# Mutations at the interface of a minibinder and a Winogradskyella glycosyltransferase-like protein

The target is a glycosyltransferase 2-like domain-containing protein from Winogradskyella, or possibly one domain of it: MKLGIIIIFRNNADKIDIEAISKSLKSVSDLVLCVVDNQSKDDTLEKLKEVRENSSNVEVVEIKKHSTLEAAKKAGARFMFNTYNLKHLGFIDVNAIEKNTLDVNNVIELVCQSQGSIIDFDKELKRETQVRQTFFKSIFSVLDFLKQNHLNNSSDTTFLSTT

The starting design is a minibinder of 65 residues: NSSADYSIQIQFFSKNSDGEYVLVIEVRDIETDTKVGSVPVKSKDFDDLVDLVDDEFEKLSKLLQ

The two are predicted to dock like this:
Amino acid sequence: MKLGIIIIFRNNADKIDIEAISKSLKSVSDLVLCVVDNQSKDDTLEKLKEVRENSSNVEVVEIKKHSTLEAAKKAGARFMFNTYNLKHLGFIDVNAIEKNTLDVNNVIELVCQSQGSIIDFDKELKRETQVRQTFFKSIFSVLDFLKQNHLNNSSDTTFLSTT
Amino acid sequence: NSSADYSIQIQFFSKNSDGEYVLVIEVRDIETDTKVGSVPVKSKDFDDLVDLVDDEFEKLSKLLQ
């Protein structure tokens, strides 16, 4: 069973901790990240290429013309479905993560540690979402996973460190 | 239990030897966990595949209410 996550970046160089991301990816073998650079004007793409150099399970997609979030997600999906046999594909919009006061490095670490729970979320979402289904709606939001688990586990916000 | 008790999901995605994108849309009865039907979708063009999948989801959604 293989999980893919599309991560969409635009001008996030100051938020990328190459060493933290590479460390998180060291312990996983059934996860592939597709990091999409949506025509960043800072060092984002250069940092993403360094992450790829450190990790065999990272793919880089470069969009040379600024595109909408949906077009960037589509570019990542096209690459991932062309390259892998995927059963589960999710996405992260880094700028949405930042608007929700979350750190993309910690979100990636959580994804690496919680693959089973994320896969279960996707399975349950597909079981419950039968109206307005589209190809791209079958690509789940990791942010939605985080919000649902935070709300359902309303006691402590340290769920990232709990098993 | 008269609500929509079916799931509509992509079962797998692959490419065939002719370079076509191939996937199967599966309809399952949620209560019995049994396959009710499956619909293969294929195209050499990814954008066309997405449109075909969306059309098929729409047709299946109407059939299942």
């Amino acid at each position: 069973m293989k999980l893919g996550i599309i991560i969409i970046f635009r001008n996030n160089a100051d938020k990328i901790d190459i060493e933290a991301i590479s460390k998180s990816l060291k312990s996983v073998s059934d996860l592939v990240l597709c990091v999409v650079d949506n025509q960043s004007k800072d060092d984002t793409l250069e940092k993403l290429k360094e992450v790829r150099e450190n990790s065999s399970n990272v793919e880089v997609v470069e969009i040379k013309k600024h595109s909408t979030l949906e077009a960037a997600k589509k570019a990542g999906a096209r690459f991932m479905f062309n390259t892998y046999n995927l059963k589960h594909l999710g996405f992260i919009d880094v700028n949405a993560i930042e608007k929700n006061t979350l750190d993309v490095n910690n979100v990636i670490e959580l994804v690496c540690q919680s693959q089973g729970s994320i896969i279960d979320f996707d399975k349950e979402l597909k079981r419950e979402t039968q109206v307005r289904q589209t190809f791209f709606k079958s690509i789940f939001s990791v942010l939605d996973f985080l919000k649902q688990n935070h709300l359902n586990n309303s006691s402590d916000t340290t769920f990232l460190s709990t098993t | 239990n008269s609500s929509a008790d079916y799931s509509i999901q992509i079962q797998f995605f692959s490419k065939n030897s002719d370079g076509e994108y191939v996937l199967v849309i599966e309809v399952r009865d949620i209560e019995t966990d049994t396959k009710v039907g499956s619909v293969p979708v294929k195209s050499k063009d990814f954008d066309d595949l997405v449109d075909l999948v969306d059309d098929e989801f729409e047709k299946l959604s109407k059939l299942l209410q």

The site spans two stretches of the target. One runs from a helix bearing K74, R78 and F81, through a loop at Y84 to K87, into a strand at L89. The other, from K123 to S138, mixes helix and loop. Every residue numbered above 65 belongs to the target, and all others named here belong to the binder. Structures and binding outcomes alike are predictions drawn from a modelled interface, not measurements.

## Trial 1: L23K and D47N

With L23K and D47N, the binder underperforms the starting design in silico. The first mutation puts a charge in place of a hydrophobic side chain on strand 2, and the second removes a charge from the binder's helix. Neither design docks convincingly, so contacts cannot explain the difference.

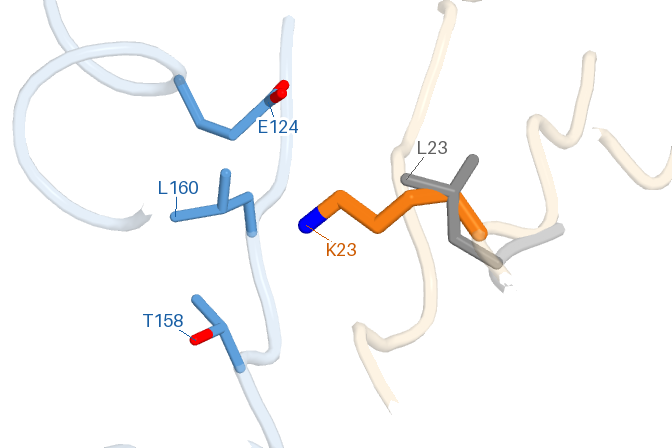
L23K with the old binder laid onto the new pose, showing the old side chain in gray, the new in orange and target E124, T158 and L160 in blue. Dashes in these pictures mark polar contacts in a single prediction; the discussion ignores those that don't recur across predictions.

## Trial 2: Y21Q and D54T

Y21Q and D54T, also made in the starting design, are predicted to be damaging. Strand 2 loses an aromatic ring, and the helix trades an aspartate for a β-branched residue. The binder's placement remains uncertain, and so does the cause.

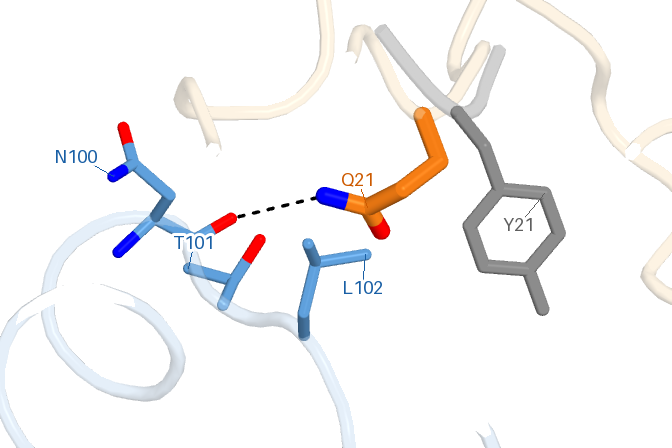
Y21Q near target N100, T101 and L102, with the old binder laid onto the new pose.

## Trial 3: F46L

F46L makes the modelled interaction weaker. Leucine keeps this helix position hydrophobic but offers less surface than phenylalanine. Without a reliable placement, no particular contact can be blamed, and the starting design stays.

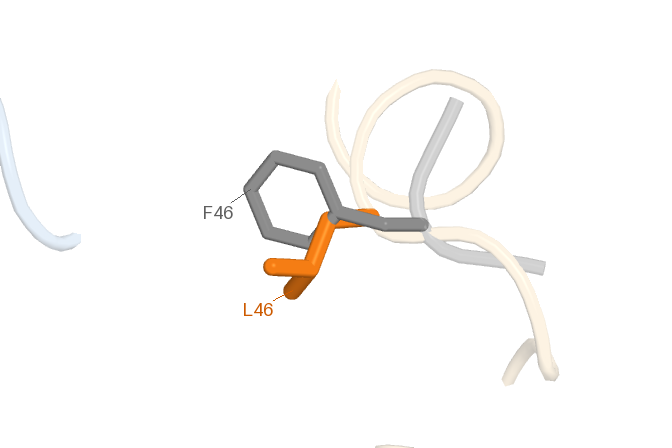
F46L with the old binder laid onto the new pose and no target residue close enough to draw.

## Trial 4: A4G and D47N

A4G with D47N is predicted to be tolerated, performing about as well as the start. Where no contacts could be assigned before, G4 in a binder loop now grazes target Q130, and N47 brushes R78. These marginal contacts bring no evident gain, and neither mutation is kept.

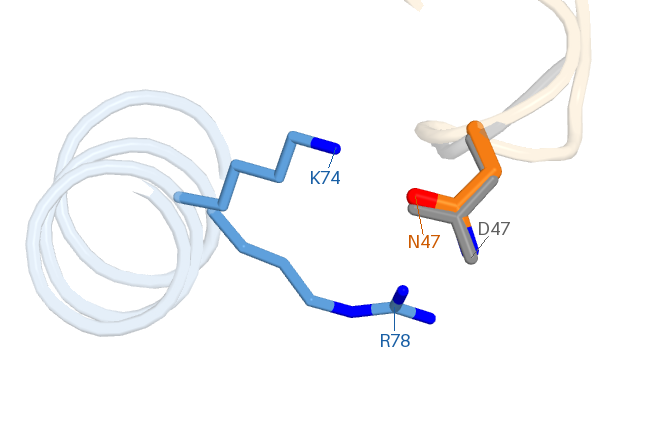
D47N beside target K74 and R78.

## Trial 5: S2N and I30R

The design carrying S2N and I30R outperforms the start in silico. Both positions lie in loops, and the binder now takes up a defined position. N2 makes no lasting contact, whereas R30 hydrogen-bonds to the target backbone at R127, E128 and T129. Arginine offers backbone carbonyls the donors that isoleucine lacks, making it the likelier contributor, though it is not tested alone. Both mutations carry forward.

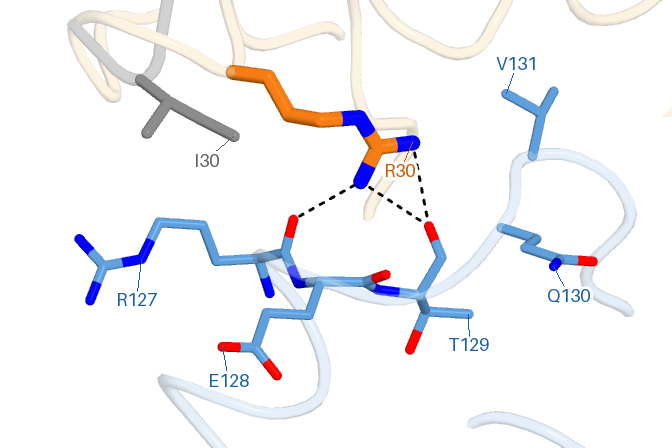
I30R beside the target segment from R127 to V131.

## Trial 6: N1S and S14K

Adding N1S and S14K makes the modelled interaction stronger, and both are kept. Position 1 has no stable contact before or after. In its loop, S14 only skims target F81, Y84 and N85, while K14 rests against T83 and Y84 and uses its backbone to hydrogen-bond with N85 and the backbone of Y84.

The interface also shifts elsewhere. Binder F12 gains packing and a backbone hydrogen bond with L86, I10 moves from F135 to K126, Q9 leaves K126, and Y21 leaves N82. The gain may reflect this wider rearrangement more than lysine itself.

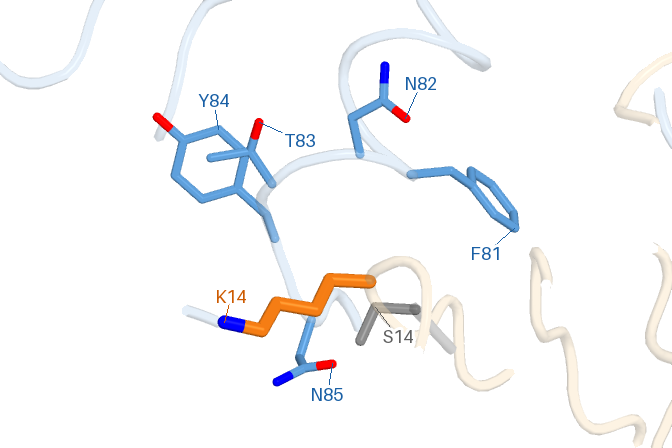
S14K beside target F81, N82, T83, Y84 and N85.

## Trial 7: F12I

F12I is predicted to be advantageous and joins the best design so far. This strand 1 residue gives up target K87 but keeps F81, L86, L89 and the backbone hydrogen bond with L86, while binder Q9 regains K126. Isoleucine favors strand geometry and probably fits this hydrophobic patch more comfortably than a ring.

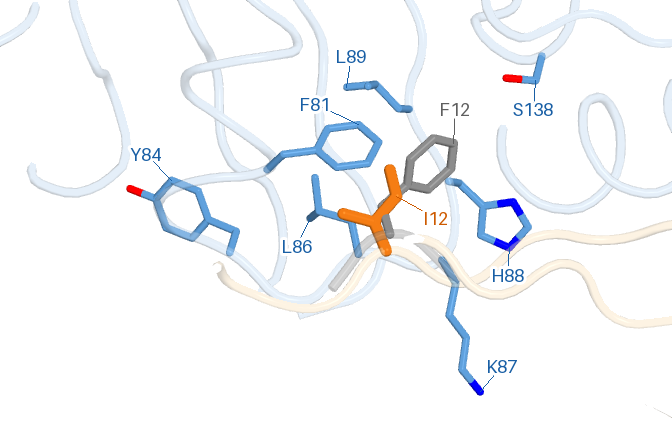
F12I among target residues including F81, L86, K87 and L89.

## Trial 8: S7F and F57Y

Together, S7F and F57Y underperform the best design so far in silico and are dropped. Position 7 on strand 1 lies against target R127 either way. On the helix, Y57 retains the contacts with Q133 and T134 and adds a hydrogen bond to S138. The contacts do not explain the decline, but they show that an extra hydrogen bond guarantees no improvement.

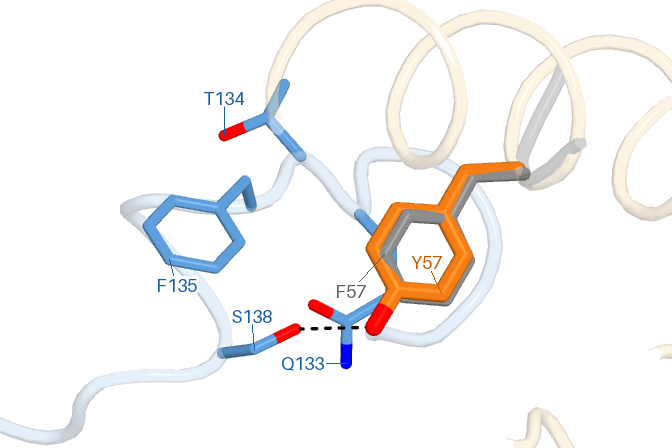
F57Y with target Q133, T134, F135 and S138.

## Trial 9: A4V and F46A

With A4V and F46A, the modelled interaction gets much weaker. Loop residue A4 has no persistent partner, but F46 on the helix nestles among target K74, A77, R78, F81 and F135. The variant no longer docks reliably. Removing a ring from that cluster of aromatic and aliphatic surfaces is the probable cause, although A4V may contribute.

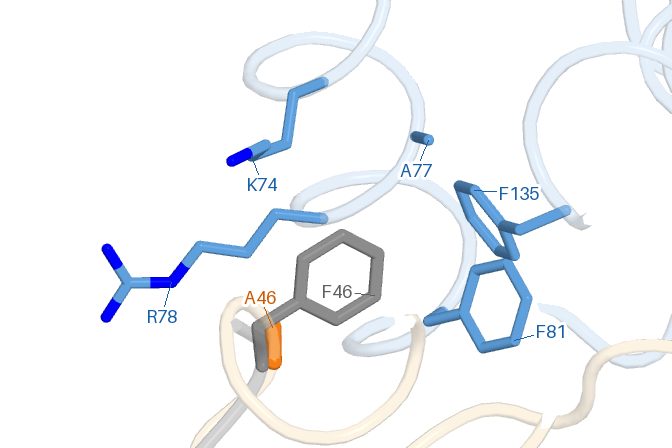
F46A laid onto the earlier design's pose, with target K74, A77, R78, F81 and F135.

## Trial 10: F13H and L23M

The variant with F13H and L23M outperforms the best design so far in silico and replaces it. On strand 1, histidine stays at the fringe of target F81, Y84 and N85, as phenylalanine does. On strand 2, L23 meets only F81, whereas M23 also reaches F135. A longer, flexible side chain bridging both rings plausibly helps, but the two mutations are not separated.

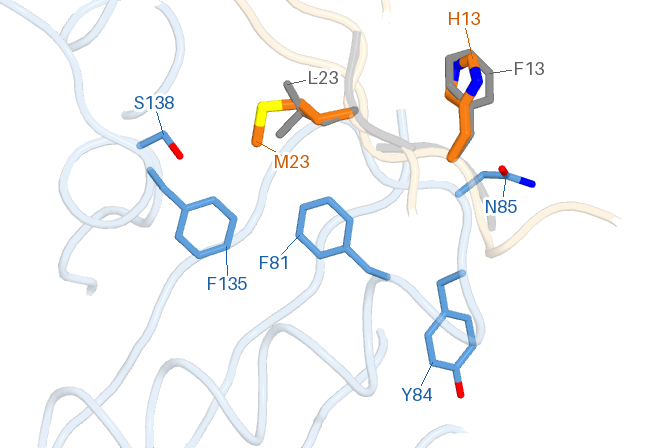
L23M and F13H with target F81, Y84, N85, F135 and S138.

## Trial 11: I12W

I12W is predicted to be damaging, so isoleucine stays. Tryptophan preserves the existing contacts and extends to target K87, F135, S138 and I139. Elsewhere, binder K14 gains packing against N85, but Y21 loses a recovered contact with N82, and R30 comes close to the like charge of R127. The bulky ring may win local contact by disturbing the overall fit.

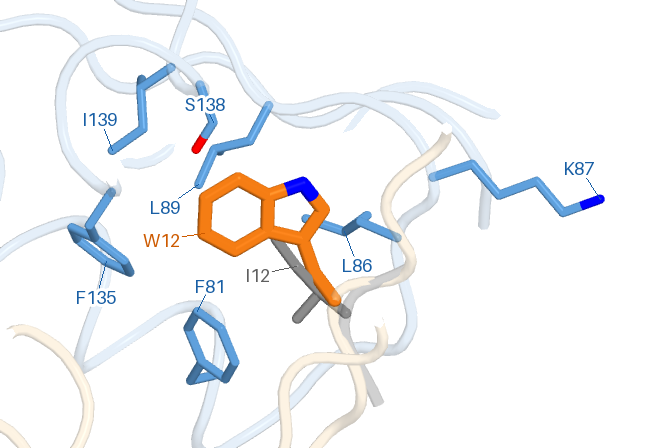
I12W among target F81, L86, K87, L89, F135, S138 and I139.

## Trial 12: V50L

V50L underperforms by a wide margin in silico and is discarded. V50 sits on the binder's helix against target F135, and with leucine there the binder has no dependable placement. Since both residues are hydrophobic, the result suggests a tight space that cannot take the longer side chain.

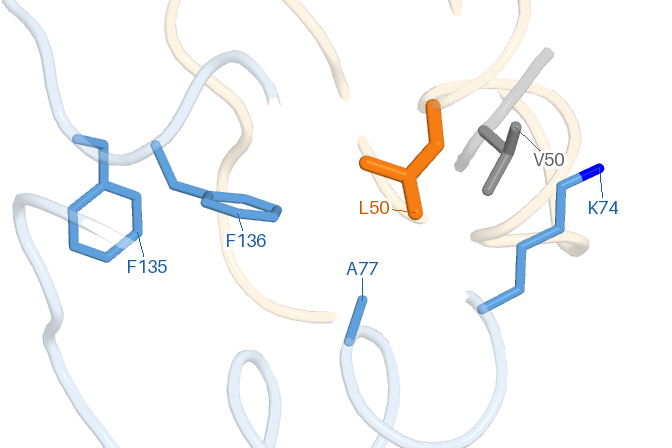
V50L with target K74, A77, F135 and F136.

## Trial 13: I12T and R30K

Combining I12T with R30K is predicted to be severely damaging. T12 keeps target F81 and L86 and adds a side-chain hydrogen bond to the L86 backbone, but loses L89. K30 bonds to the backbone of R127, just as R30 does at this stage. A small polar residue in a hydrophobic patch seems the likelier problem, though the lysine cannot be cleared.

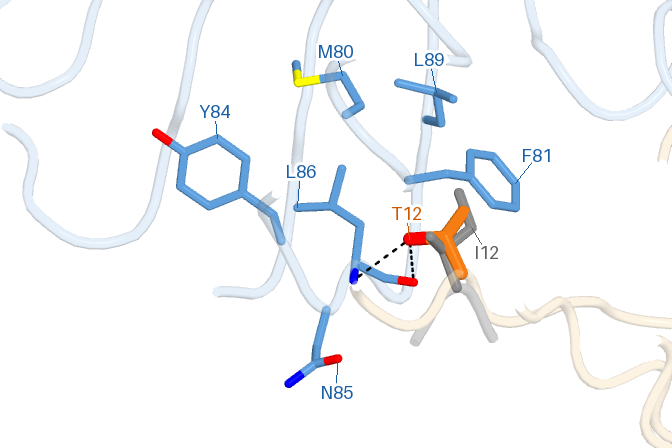
I12T with target M80, F81, Y84, N85, L86 and L89.

## Trial 14: D54L and F57I

D54L and F57I leave the modelled interaction far weaker. In the best design so far, D54 lies against target T134 and hydrogen-bonds to the backbone of F135, while F57, a helical turn away, covers Q133 and T134. The variant has no settled position on the target. Leucine's side chain cannot accept that hydrogen bond and isoleucine lacks the flat ring, so either loss could be responsible.

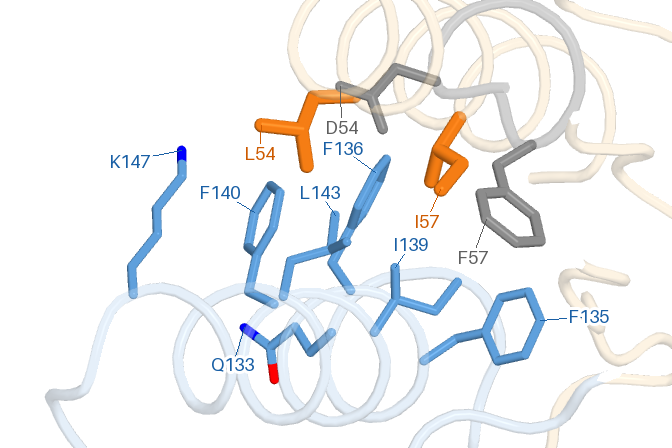
D54L and F57I with target residues including Q133, F135, F136 and I139.

## Trial 15: V22I and M23Y

The pair V22I and M23Y is predicted to be tolerated, with no clear change, and is not adopted. On strand 2, position 22 only grazes target F81 in either form. Y23 spans F81 and F135 as methionine does and adds a hydrogen bond to S138. Reaching both rings may matter more than which side chain does so.

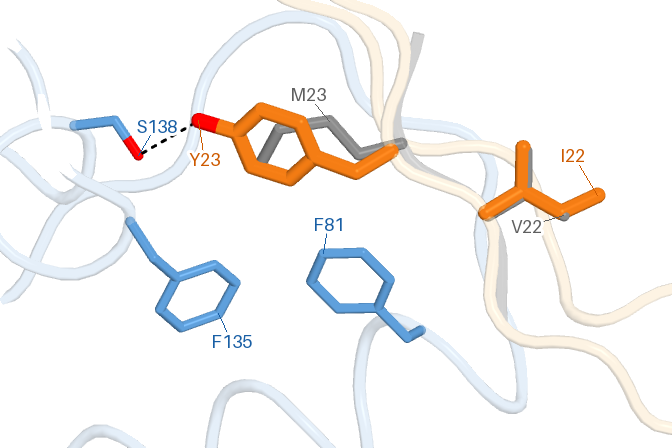
M23Y and V22I with target F81, F135 and S138.

## Trial 16: H13Q and K14S

With H13Q and K14S, the modelled interaction is essentially unchanged, and H13 and K14 remain. Q13 is as peripheral as histidine. S14 keeps lysine's packing against target T83 and Y84 and its backbone hydrogen bonds to Y84 and N85. In this setting, those contacts appear to depend on the path of the backbone more than on lysine's length or charge.

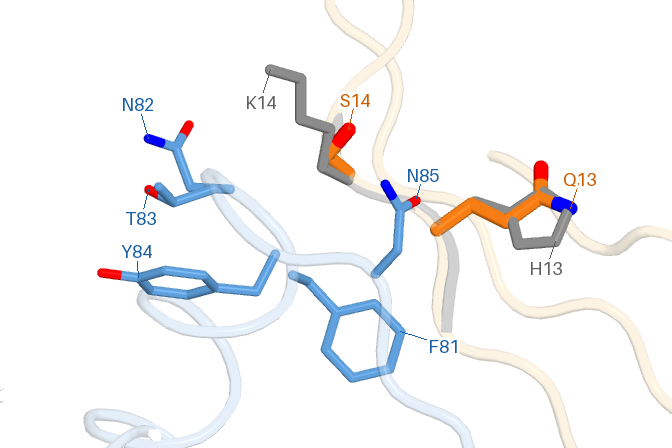
K14S and H13Q beside the target segment from F81 to N85.

## The final design and what the target wants

The best design overall comes from trial 10. It carries N1S, S2N, F12I, F13H, S14K, L23M and I30R, has a confidently predicted interface and far outperforms the start in silico.

Its sequence is: SNSADYSIQIQIHKKNSDGEYVMVIEVRDRETDTKVGSVPVKSKDFDDLVDLVDDEFEKLSKLLQ

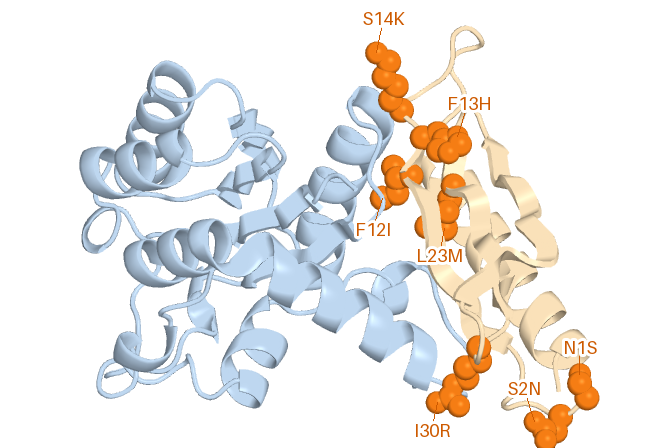
The final complex, with the target in pale blue, the binder in pale orange and side chains that differ from the start as orange spheres.

The predictions favor a closely fitted hydrophobic surface over target F81 and F135. Binder F46 and M23 touch both rings, I12, Y21 and L49 add to the cover of F81, and V50 and V53 meet F135. Position 46 appears to want a large aromatic residue, position 50 a compact valine, and position 23 a long side chain such as methionine or tyrosine. At position 12, isoleucine is preferred to either aromatic residue tried.

Around this core, the models favor hydrogen bonds to the target's main chain. The backbones of binder I12, K14 and K15 pair with L86, Y84 and F81, while the side chains of R30 and D54 reach the backbones of R127 and F135. F57 covers Q133 and T134. Binder D33, D47 and E58 form salt bridges with R127, K74 and R132, although no trial isolates their value.

The predictions argue against extra bulk at positions 12 and 50. Less certainly, because the mutations come in pairs, they also argue against making position 12 polar, shrinking F46 to alanine, or replacing D54 and F57 with aliphatic residues. Throughout, they favor side chains that fit the available space over those that merely add contacts.